The target was a MoaD/ThiS family protein from Micrococcales, or possibly one domain of it. The site addressed here spanned several strands, their neighbouring loops and a stretch of helix, and the binder was a 123-residue nanobody. Every structure and outcome below came from a computer model, and none was confirmed in the laboratory.

Target sequence: MDGTTTLTVRYFAAASASADCEQEVLTVPAAPTVGHVTAAVLAAHPGLEALLALCSVLADGRLLRDPDAPLDGATTVDVLPPFAGG

Starting nanobody: QVQLVESGGGLAKPGGSLRLSCVATGTIFNVIYRGWYRQAPGKDRELVAEIYSLGSTNYADSVKGRFTISRDDAKNAVYLQMSDLKSEDTAVYYCNIAIVYYEGGTPLLEEYWGQGTRVTVSS

A model of the two together, with the target as the first chain:
């Protein structure tokens, strides 16, 4: 299907534990935004909904603060809760 | 090194307002968490308000509707607007932030606390 691309999504700390997954490849629309990524993560891991609202999304190490923010060609996304759960 | 500078504390009357500020100085990193905590004499430190990187907020029940947390990402700052102050709001207020930096492609998280700003509410 034209109009999609793939991203490597890495999960850290509580997000990794909740997803039971350290990293995976997800399909998103082409020219994806943070909102597309969080929707794909939630579709793959419905139990993450509450935790994901507290997480940060970093595209190739760049913090994205806005659901409409474009990933601008990034290929890796890190999902990081604000602390390790301590 | 990152340092947090809190300001805006002081004396207020019941029903009054104060605005607390916390500005991170030093090397700029991705700030992923901002919180305000308080500690009254003889009590444990408690969460007052927090804001996460995608904009979610959380407030202690005792301050809901009276306090508002906000942020300025360009200044690495967090604010607490306190309205309708009560004597039970008397405490030292502490700023807490978490940042992320990468080392060898791995994100590392670091937490910082301010030294506190005193708020006193009395007639």
């Amino acid at each position: 299907m034209d109009g999609t691309t793939t991203l490597t999504v890495r999960y850290f700390a509580a997000a990794s534990a909740s997803a039971d997954c350290e990293q995976e490849v997800l399909t998103v629309p082409a020219a994806p935004t943070v909102g597309h990524v969080t929707a794909a993560v939630l579709a793959a891991h419905p139990g993450l909904e509450a935790l994901l609202a507290l997480c940060s999304v970093l595209a190739d190490g760049r913090l994205l603060r806005d659901p409409d923010a474009p990933l601008d060609g990034a290929t890796t996304v890190d999902v990081l809760p604000p602390f390790a759960g301590g | 090194q990152v340092q947090l500078v809190e300001s805006g504390g002081g004396l207020a009357k019941p029903g009054g307002s104060l605005r607390l500020s916390c500005v991170a100085t030093g090397t700029i990193f991705n700030v992923i968490y901002r919180g305000w905590y308080r500690q009254a004499p003889g009590k444990d430190r408690e969460l007052v308000a927090e804001i996460y990187s995608l904009g979610s907020t959380n407030y202690a029940d005792s301050v809901k509707g009276r306090f508002t947390i906000s942020r300025d990402d360009a200044k690495n700052a967090v604010y607490l607007q306190m309205s309708d102050l009560k004597s039970e709001d008397t405490a030292v207020y502490y700023c807490n932030i978490a940042i992320v930096y990468y080392e060898g492609g791995t994100p590392l998280l670091e937490e910082y606390w301010g030294q506190g700003t005193r708020v006193t509410v009395s007639s």

Residues were numbered sequentially along each chain, with no antibody numbering scheme. The site combined the target's hydrophobic Phe12, Leu54, Leu58, Leu63, Leu80, Pro82 and Phe83 with its charged Arg10, Arg65 and Asp78. All three of the nanobody's CDR loops touched it, and framework Asp73 formed a salt bridge with target Arg65. Each design mutated the incumbent, meaning the best design so far, and was compared with it.

Tyr102→Arg, in CDR3, made a far poorer predicted binder. The tyrosine had rested against target Leu58, Gly61 and Asp78 and hydrogen-bonded to Asp78. Arginine could in principle pair with that aspartate, but the model found no reliable placement for the nanobody. Losing the ring's packing was a plausible cause, and the starting design stayed.

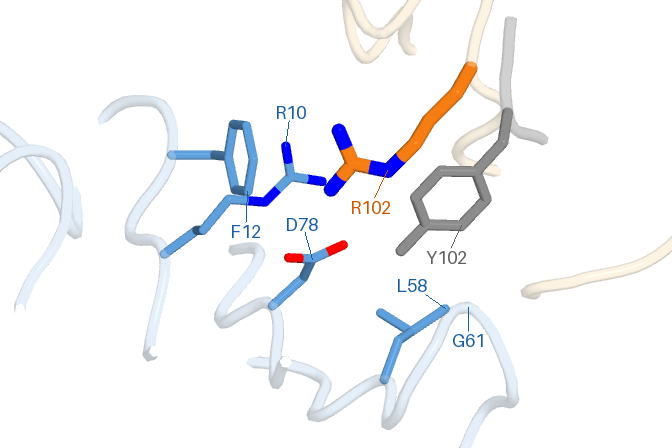
Tyr102→Arg overlaid on the earlier pose near target Arg10, Leu58 and Asp78, with the old side chain gray, the new one orange and target residues blue. Each close-up shows one of several predicted models, with close polar atoms joined by dashes; a bond that most other predictions lack is treated as absent in the text.

Tyr102→His was also predicted to diminish binding sharply, and was discarded. Again the binding arrangement was uncertain. Histidine is aromatic and can form hydrogen bonds, but it is shorter and more polar, so it may have been unable both to cover target Leu58 and to reach Asp78.

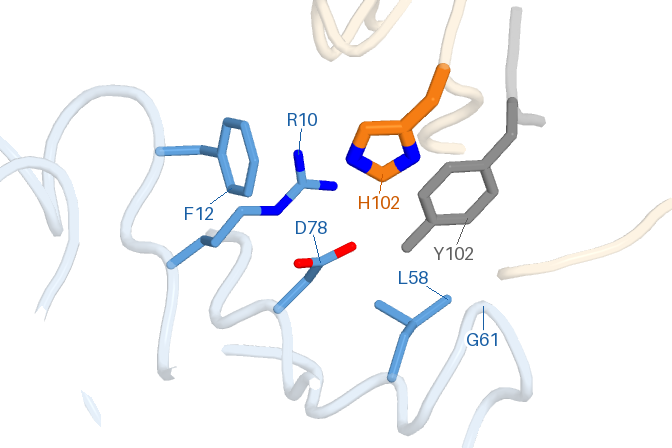
Tyr102→His overlaid on the earlier pose, with target Leu58, Gly61 and Asp78.

Tyr33→Asp, in CDR1, gave a better predicted binder and became the incumbent. The tyrosine had leaned on target Phe83, whereas the aspartate touched Pro82 and hydrogen-bonded to the Phe83 backbone. This position apparently profited more from a short acceptor aimed at the main chain than from a bulky ring.

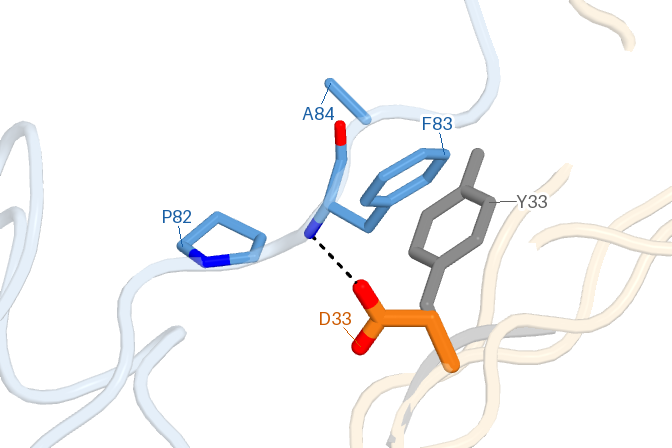
Tyr33→Asp beside target Pro82, Phe83 and Ala84.

Leu54→Asn/Leu109→Phe was predicted to diminish binding and was not kept. In CDR2, position 54 traded packing against target Arg65 for a hydrogen bond to the backbone of target Ala53. In CDR3, the phenylalanine retained leucine's contact with target Phe83 and added Leu80, while the binder's Tyr37 lost touch with target Gly85. Neither mutation could be blamed separately.

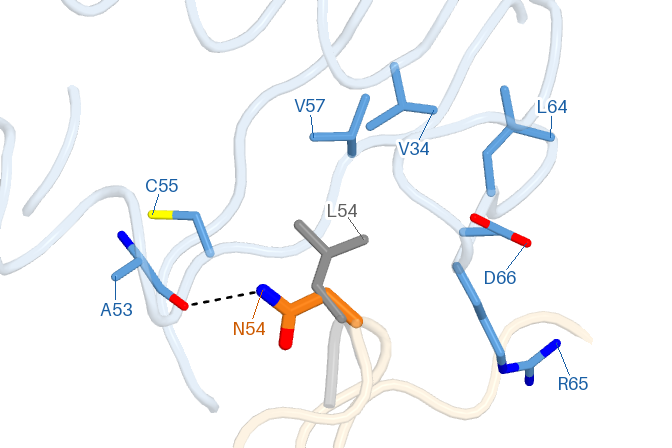
Leu54→Asn among target Ala53, Cys55, Leu64 and Arg65.

Asn30→Phe left predicted binding essentially unchanged, so the incumbent stood. This CDR1 asparagine had contacted target Leu58 and Leu63 and hydrogen-bonded to the backbone at Gly61 and Leu63. The ring lay against Arg62 and Leu63 instead, and the binder's Leu54 picked up target Asp66. New packing may have roughly repaid the lost hydrogen bonds.

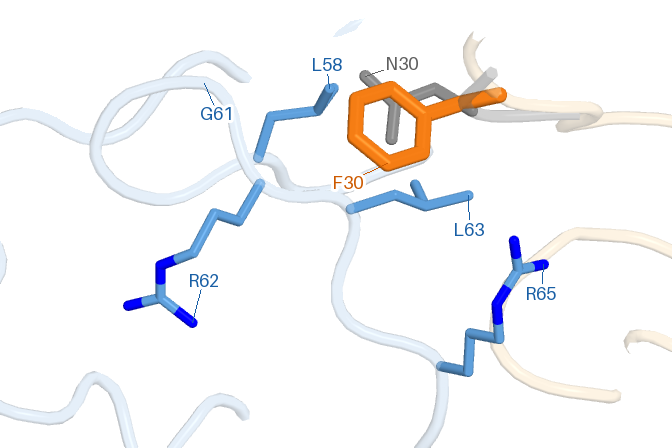
Asn30→Phe with target Leu58, Gly61, Arg62 and Leu63.

With Arg34→His/Tyr102→Glu, the design was a much poorer predicted binder and was dropped. CDR1's Arg34 had sat near the like-charged target Arg65, and histidine made no lasting contact. Glu102 formed a salt bridge with target Arg10 and still touched Gly61, but it gave up Leu58 and brought a negative charge close to Asp78. The binder's Asn30 also left Leu58, and its Asp33 and Ala98 lost their interactions with target Phe83. Given the earlier replacements of Tyr102, the glutamate was the likelier culprit.

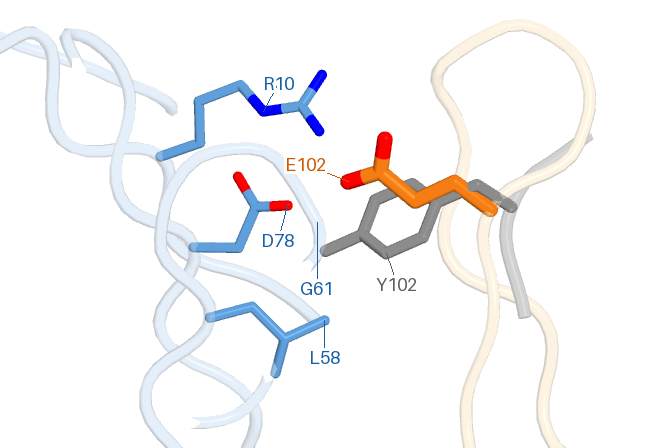
Tyr102→Glu with target Arg10, Leu58, Gly61 and Asp78.

Asn96→Met/Val100→Tyr, both in CDR3, was predicted to diminish binding greatly and was set aside. Asn96 had only grazed target Gly85, while methionine reached Phe83. Tyrosine met target Leu80 as valine had, and the binder's Ile32 and Asp33 gained packing on target Pro82 and Phe83, respectively. These contacts did not explain the decline.

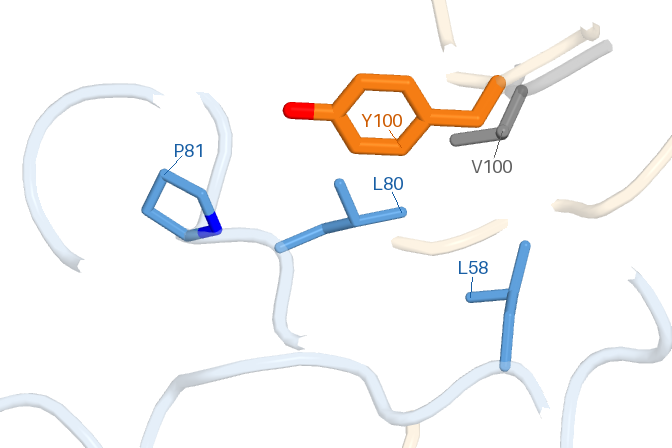
Val100→Tyr near target Leu58, Leu80 and Pro81.

Tyr52→Arg, in CDR2, produced a far poorer predicted binder, and the tyrosine was retained. Its ring had lain against target Leu54 and Pro82. Arginine still touched Pro82 and hydrogen-bonded to the backbone of target Leu54 and Pro81, and the binder's Leu54 gained target Asp66. However, binder Asp33 lost its bond to the Phe83 backbone. A flexible, charged chain seemed a poor substitute for a flat ring on this nonpolar surface.

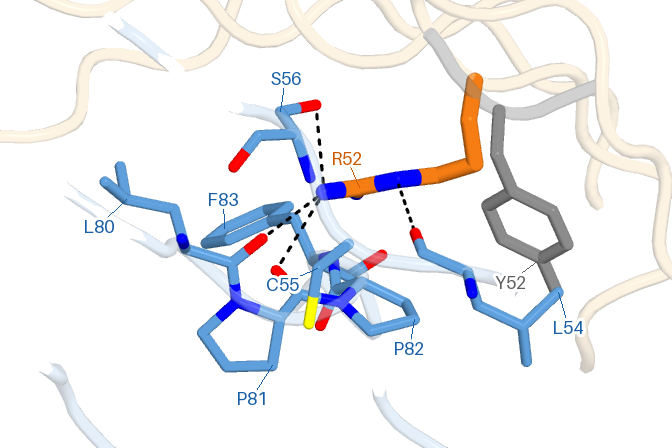
Tyr52→Arg with target Leu54, Pro81, Pro82 and Phe83.

Ala98→Ile/Leu109→Tyr was predicted to boost binding, and both CDR3 mutations were carried forward. Isoleucine preserved alanine's contact with target Phe83 using a larger hydrophobic side chain. Tyr109 covered target Leu80 as well as Phe83 and hydrogen-bonded to the Pro81 backbone, although binder Tyr37 lost target Gly85. The earlier Phe109 had made the same packing contacts without that bond. The hydroxyl may therefore have helped, but different partner mutations prevented a clean comparison.

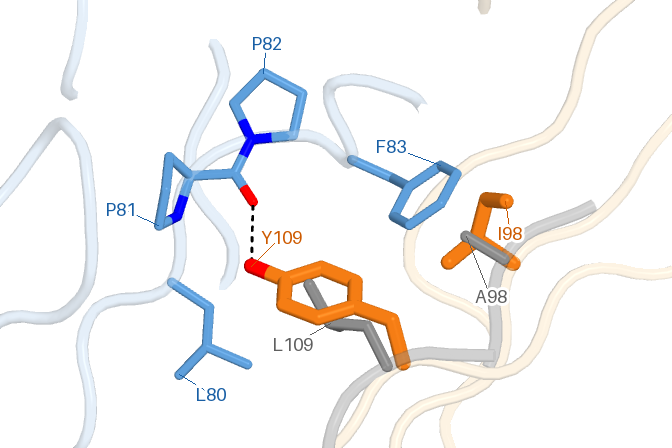
Ala98→Ile/Leu109→Tyr against target Leu80, Pro81, Pro82 and Phe83.

Ile32→Val/Arg34→Met, both in CDR1, yielded a better predicted binder and took over as incumbent. Valine kept isoleucine's contacts with target Ser56 and Leu63. Methionine had no persistent partner on the target, but it removed a positive charge from the vicinity of target Arg65. The binder's Asp33 ceased to touch target Pro82. Relief of repulsion was a reasonable but unproven explanation, since histidine had also removed that charge in a design that fared badly while lacking Tyr102.

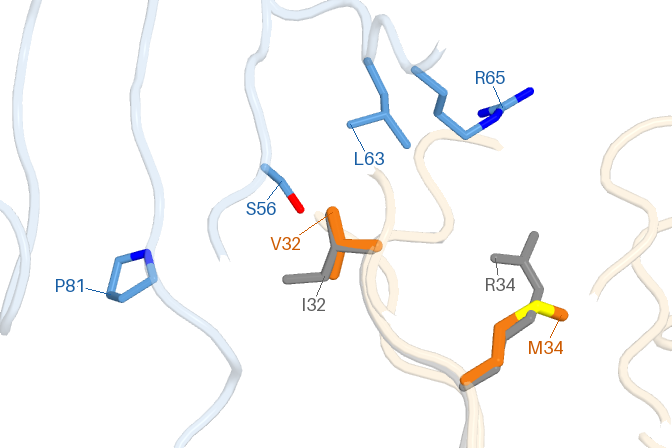
Ile32→Val/Arg34→Met near target Ser56, Leu63 and Arg65.

Tyr52→Arg/Ser56→Ile, in CDR2, was a poorer predicted binder and was not adopted. This time arginine touched target Leu54 and Pro82, as tyrosine had. Isoleucine could not reproduce the serine's hydrogen bond to the backbone of target Ala53, and only brushed that residue and Leu54. The binder's Leu54 gained target Asp66, but its Ser53 left Arg65 and its Asp33 again lost the Phe83 backbone bond, suggesting a recurring cost of arginine at 52.

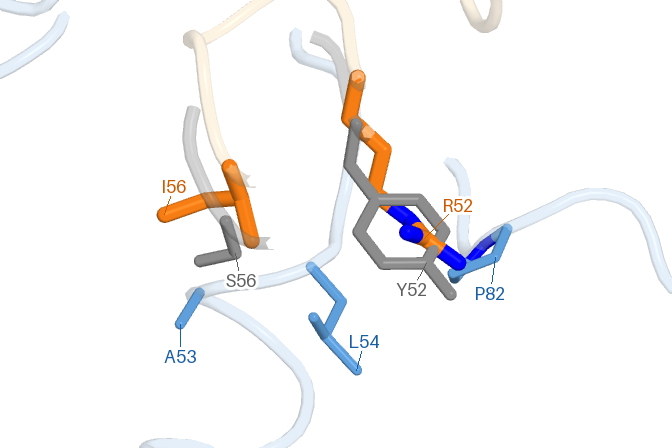
Tyr52→Arg/Ser56→Ile with target Ala53, Leu54 and Pro82.

Ser53→Ile, also in CDR2, was predicted to diminish binding, leaving the incumbent in place. The serine had hydrogen-bonded to target Ser56 while touching Leu63 and Arg65. Isoleucine contacted the same residues but had no hydroxyl to offer, and the binder's Leu54 came away from Arg65. A small polar side chain appeared to suit this spot better.

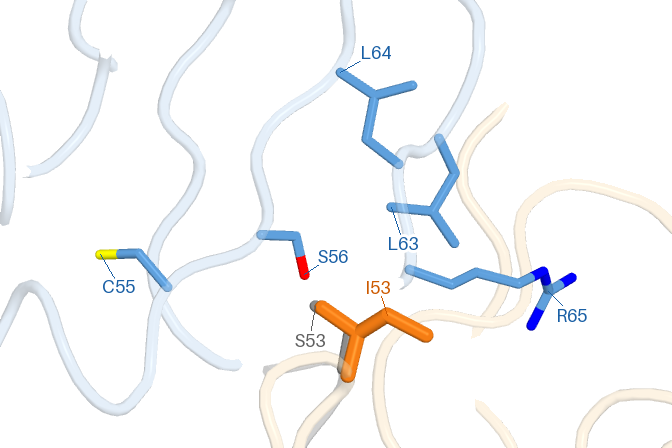
Ser53→Ile among target Ser56, Leu63 and Arg65.

For Leu54→Pro/Pro107→Leu, the predicted result was a much poorer binder, and neither mutation was kept. Position 54 moved from target Arg65 to target Ala53, Leu54 and Cys55, while leucine at 107, in CDR3, preserved the contacts with target Phe12 and Leu80. The binder's Ser53 gained packing on target Ser56 but lost Leu63 and Arg65, and its Asn30 lost Leu58. Proline restricts the backbone, so adding one and removing another may have disturbed either loop.

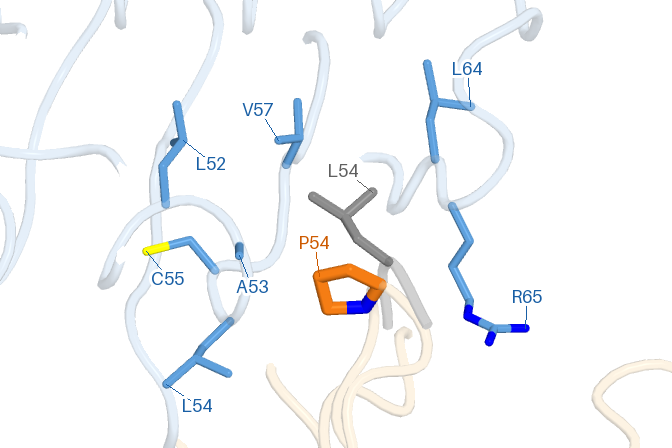
Leu54→Pro with target Ala53, Leu54, Cys55 and Arg65.

Val31→Phe, in CDR1, made a poorer predicted binder and was discarded. Like the valine, the ring merely skimmed target Leu63, and binder Ser53 lost its contact with target Arg65. The extra bulk found no new partner, though the contacts gave little further explanation.

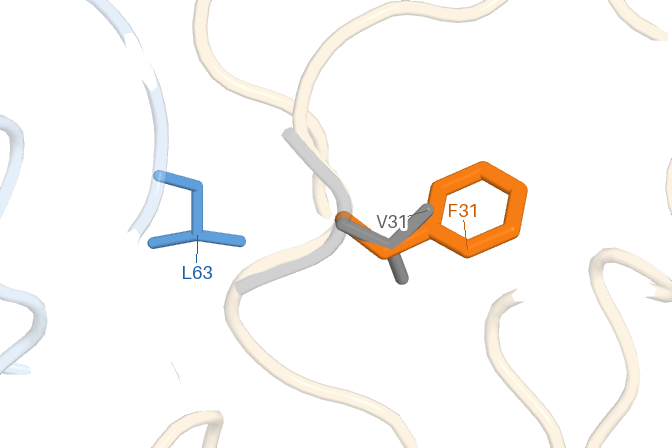
Val31→Phe next to target Leu63.

Val32→Leu/Tyr52→Lys was predicted to diminish binding severely, and the incumbent held. Leucine maintained the contacts with target Ser56 and Leu63, but lysine scarcely reached target Leu54 and Pro82, where the ring had rested. The binder's Val31 gained a backbone hydrogen bond to target Arg65. Meanwhile its Ser53 left Arg65, and its Asp33 and Ser56 lost their bonds to the target's main chain. The resemblance to the arginine variants pointed toward position 52, without clearing the leucine.

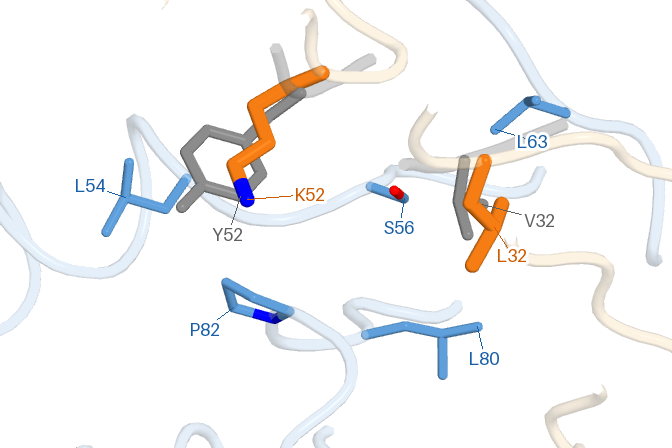
Val32→Leu/Tyr52→Lys with target Leu54, Ser56, Leu63 and Pro82.

Leu54→Tyr/Pro107→Lys gave a far poorer predicted binder and was rejected. The leucine had lain against target Arg65, and the proline against Phe12 and Leu80, but the variant could not be placed with confidence. Crowding at 54 and a charge on the hydrophobic patch at 107 were both possible causes.

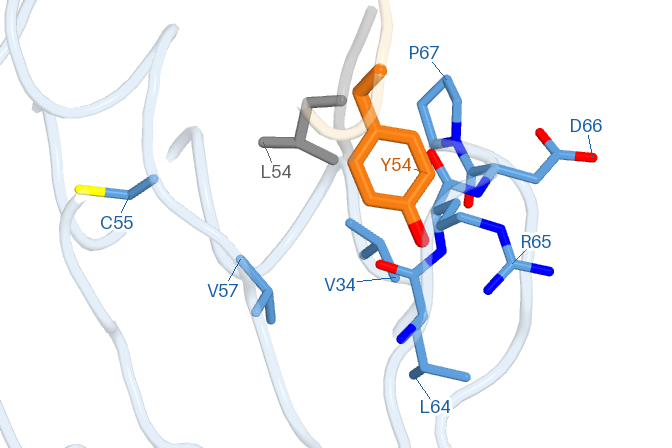
Leu54→Tyr overlaid on the earlier pose, near target Leu64, Arg65 and Asp66.

Val31→Tyr/Asp33→Asn was predicted to diminish binding and was not carried forward. Where valine had only grazed target Leu63, Tyr31 lay against Arg65 and hydrogen-bonded to it through its own backbone. Asparagine kept the bond to the target's Phe83 backbone. The binder's Ser53 exchanged packing on target Arg65 for Ser56, and its Val100 lost Leu58. Since phenylalanine at 31 had also separated Ser53 from Arg65, the ring was suspect, but the lost charge at 33 could have mattered too.

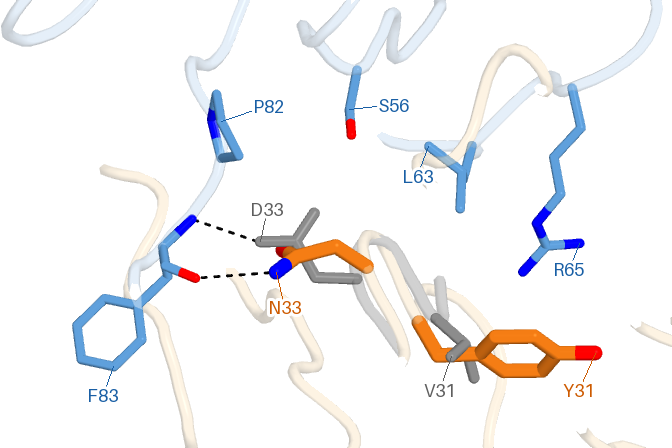
Val31→Tyr/Asp33→Asn with target Leu63, Arg65, Pro82 and Phe83.

The best design overall carried Ile32→Val/Tyr33→Asp/Arg34→Met/Ala98→Ile/Leu109→Tyr. It was a far better predicted binder than the starting nanobody, and its interface was modelled with confidence.

Final nanobody: QVQLVESGGGLAKPGGSLRLSCVATGTIFNVVDMGWYRQAPGKDRELVAEIYSLGSTNYADSVKGRFTISRDDAKNAVYLQMSDLKSEDTAVYYCNIIIVYYEGGTPLYEEYWGQGTRVTVSS

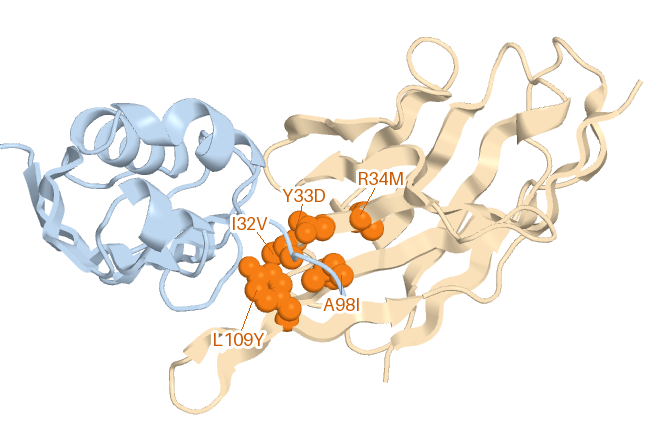
The whole final complex, with the target pale blue, the binder pale orange and the side chains that differ from the start as orange spheres.

For this target, the predictions favored hydrophobic coverage combined with well-placed hydrogen bonds. In CDR3, that meant Tyr102 against target Leu58 and bonded to Asp78, with Val100 and Pro107 covering the patch formed by target Phe12, Leu58 and Leu80. Ile98 and Tyr109, supported only as a pair, met target Phe83. In CDR2, the favored arrangement kept Tyr52's ring on target Leu54 and Pro82, leucine at 54 against Arg65, and small hydroxyl-bearing residues at 53 and 56. In CDR1, it included a short acceptor at 33 for the Phe83 backbone and, again as a pair, valine at 32 with an uncharged residue at 34. Position 30 tolerated either asparagine or phenylalanine.

The predictions argued against charged replacements for Tyr52 or Tyr102, histidine at 102, isoleucine at 53 and aromatic bulk at 31. More tentatively, they disfavored replacing the binder's Leu54 or Pro107, or leaving a positive charge at 34 near target Arg65.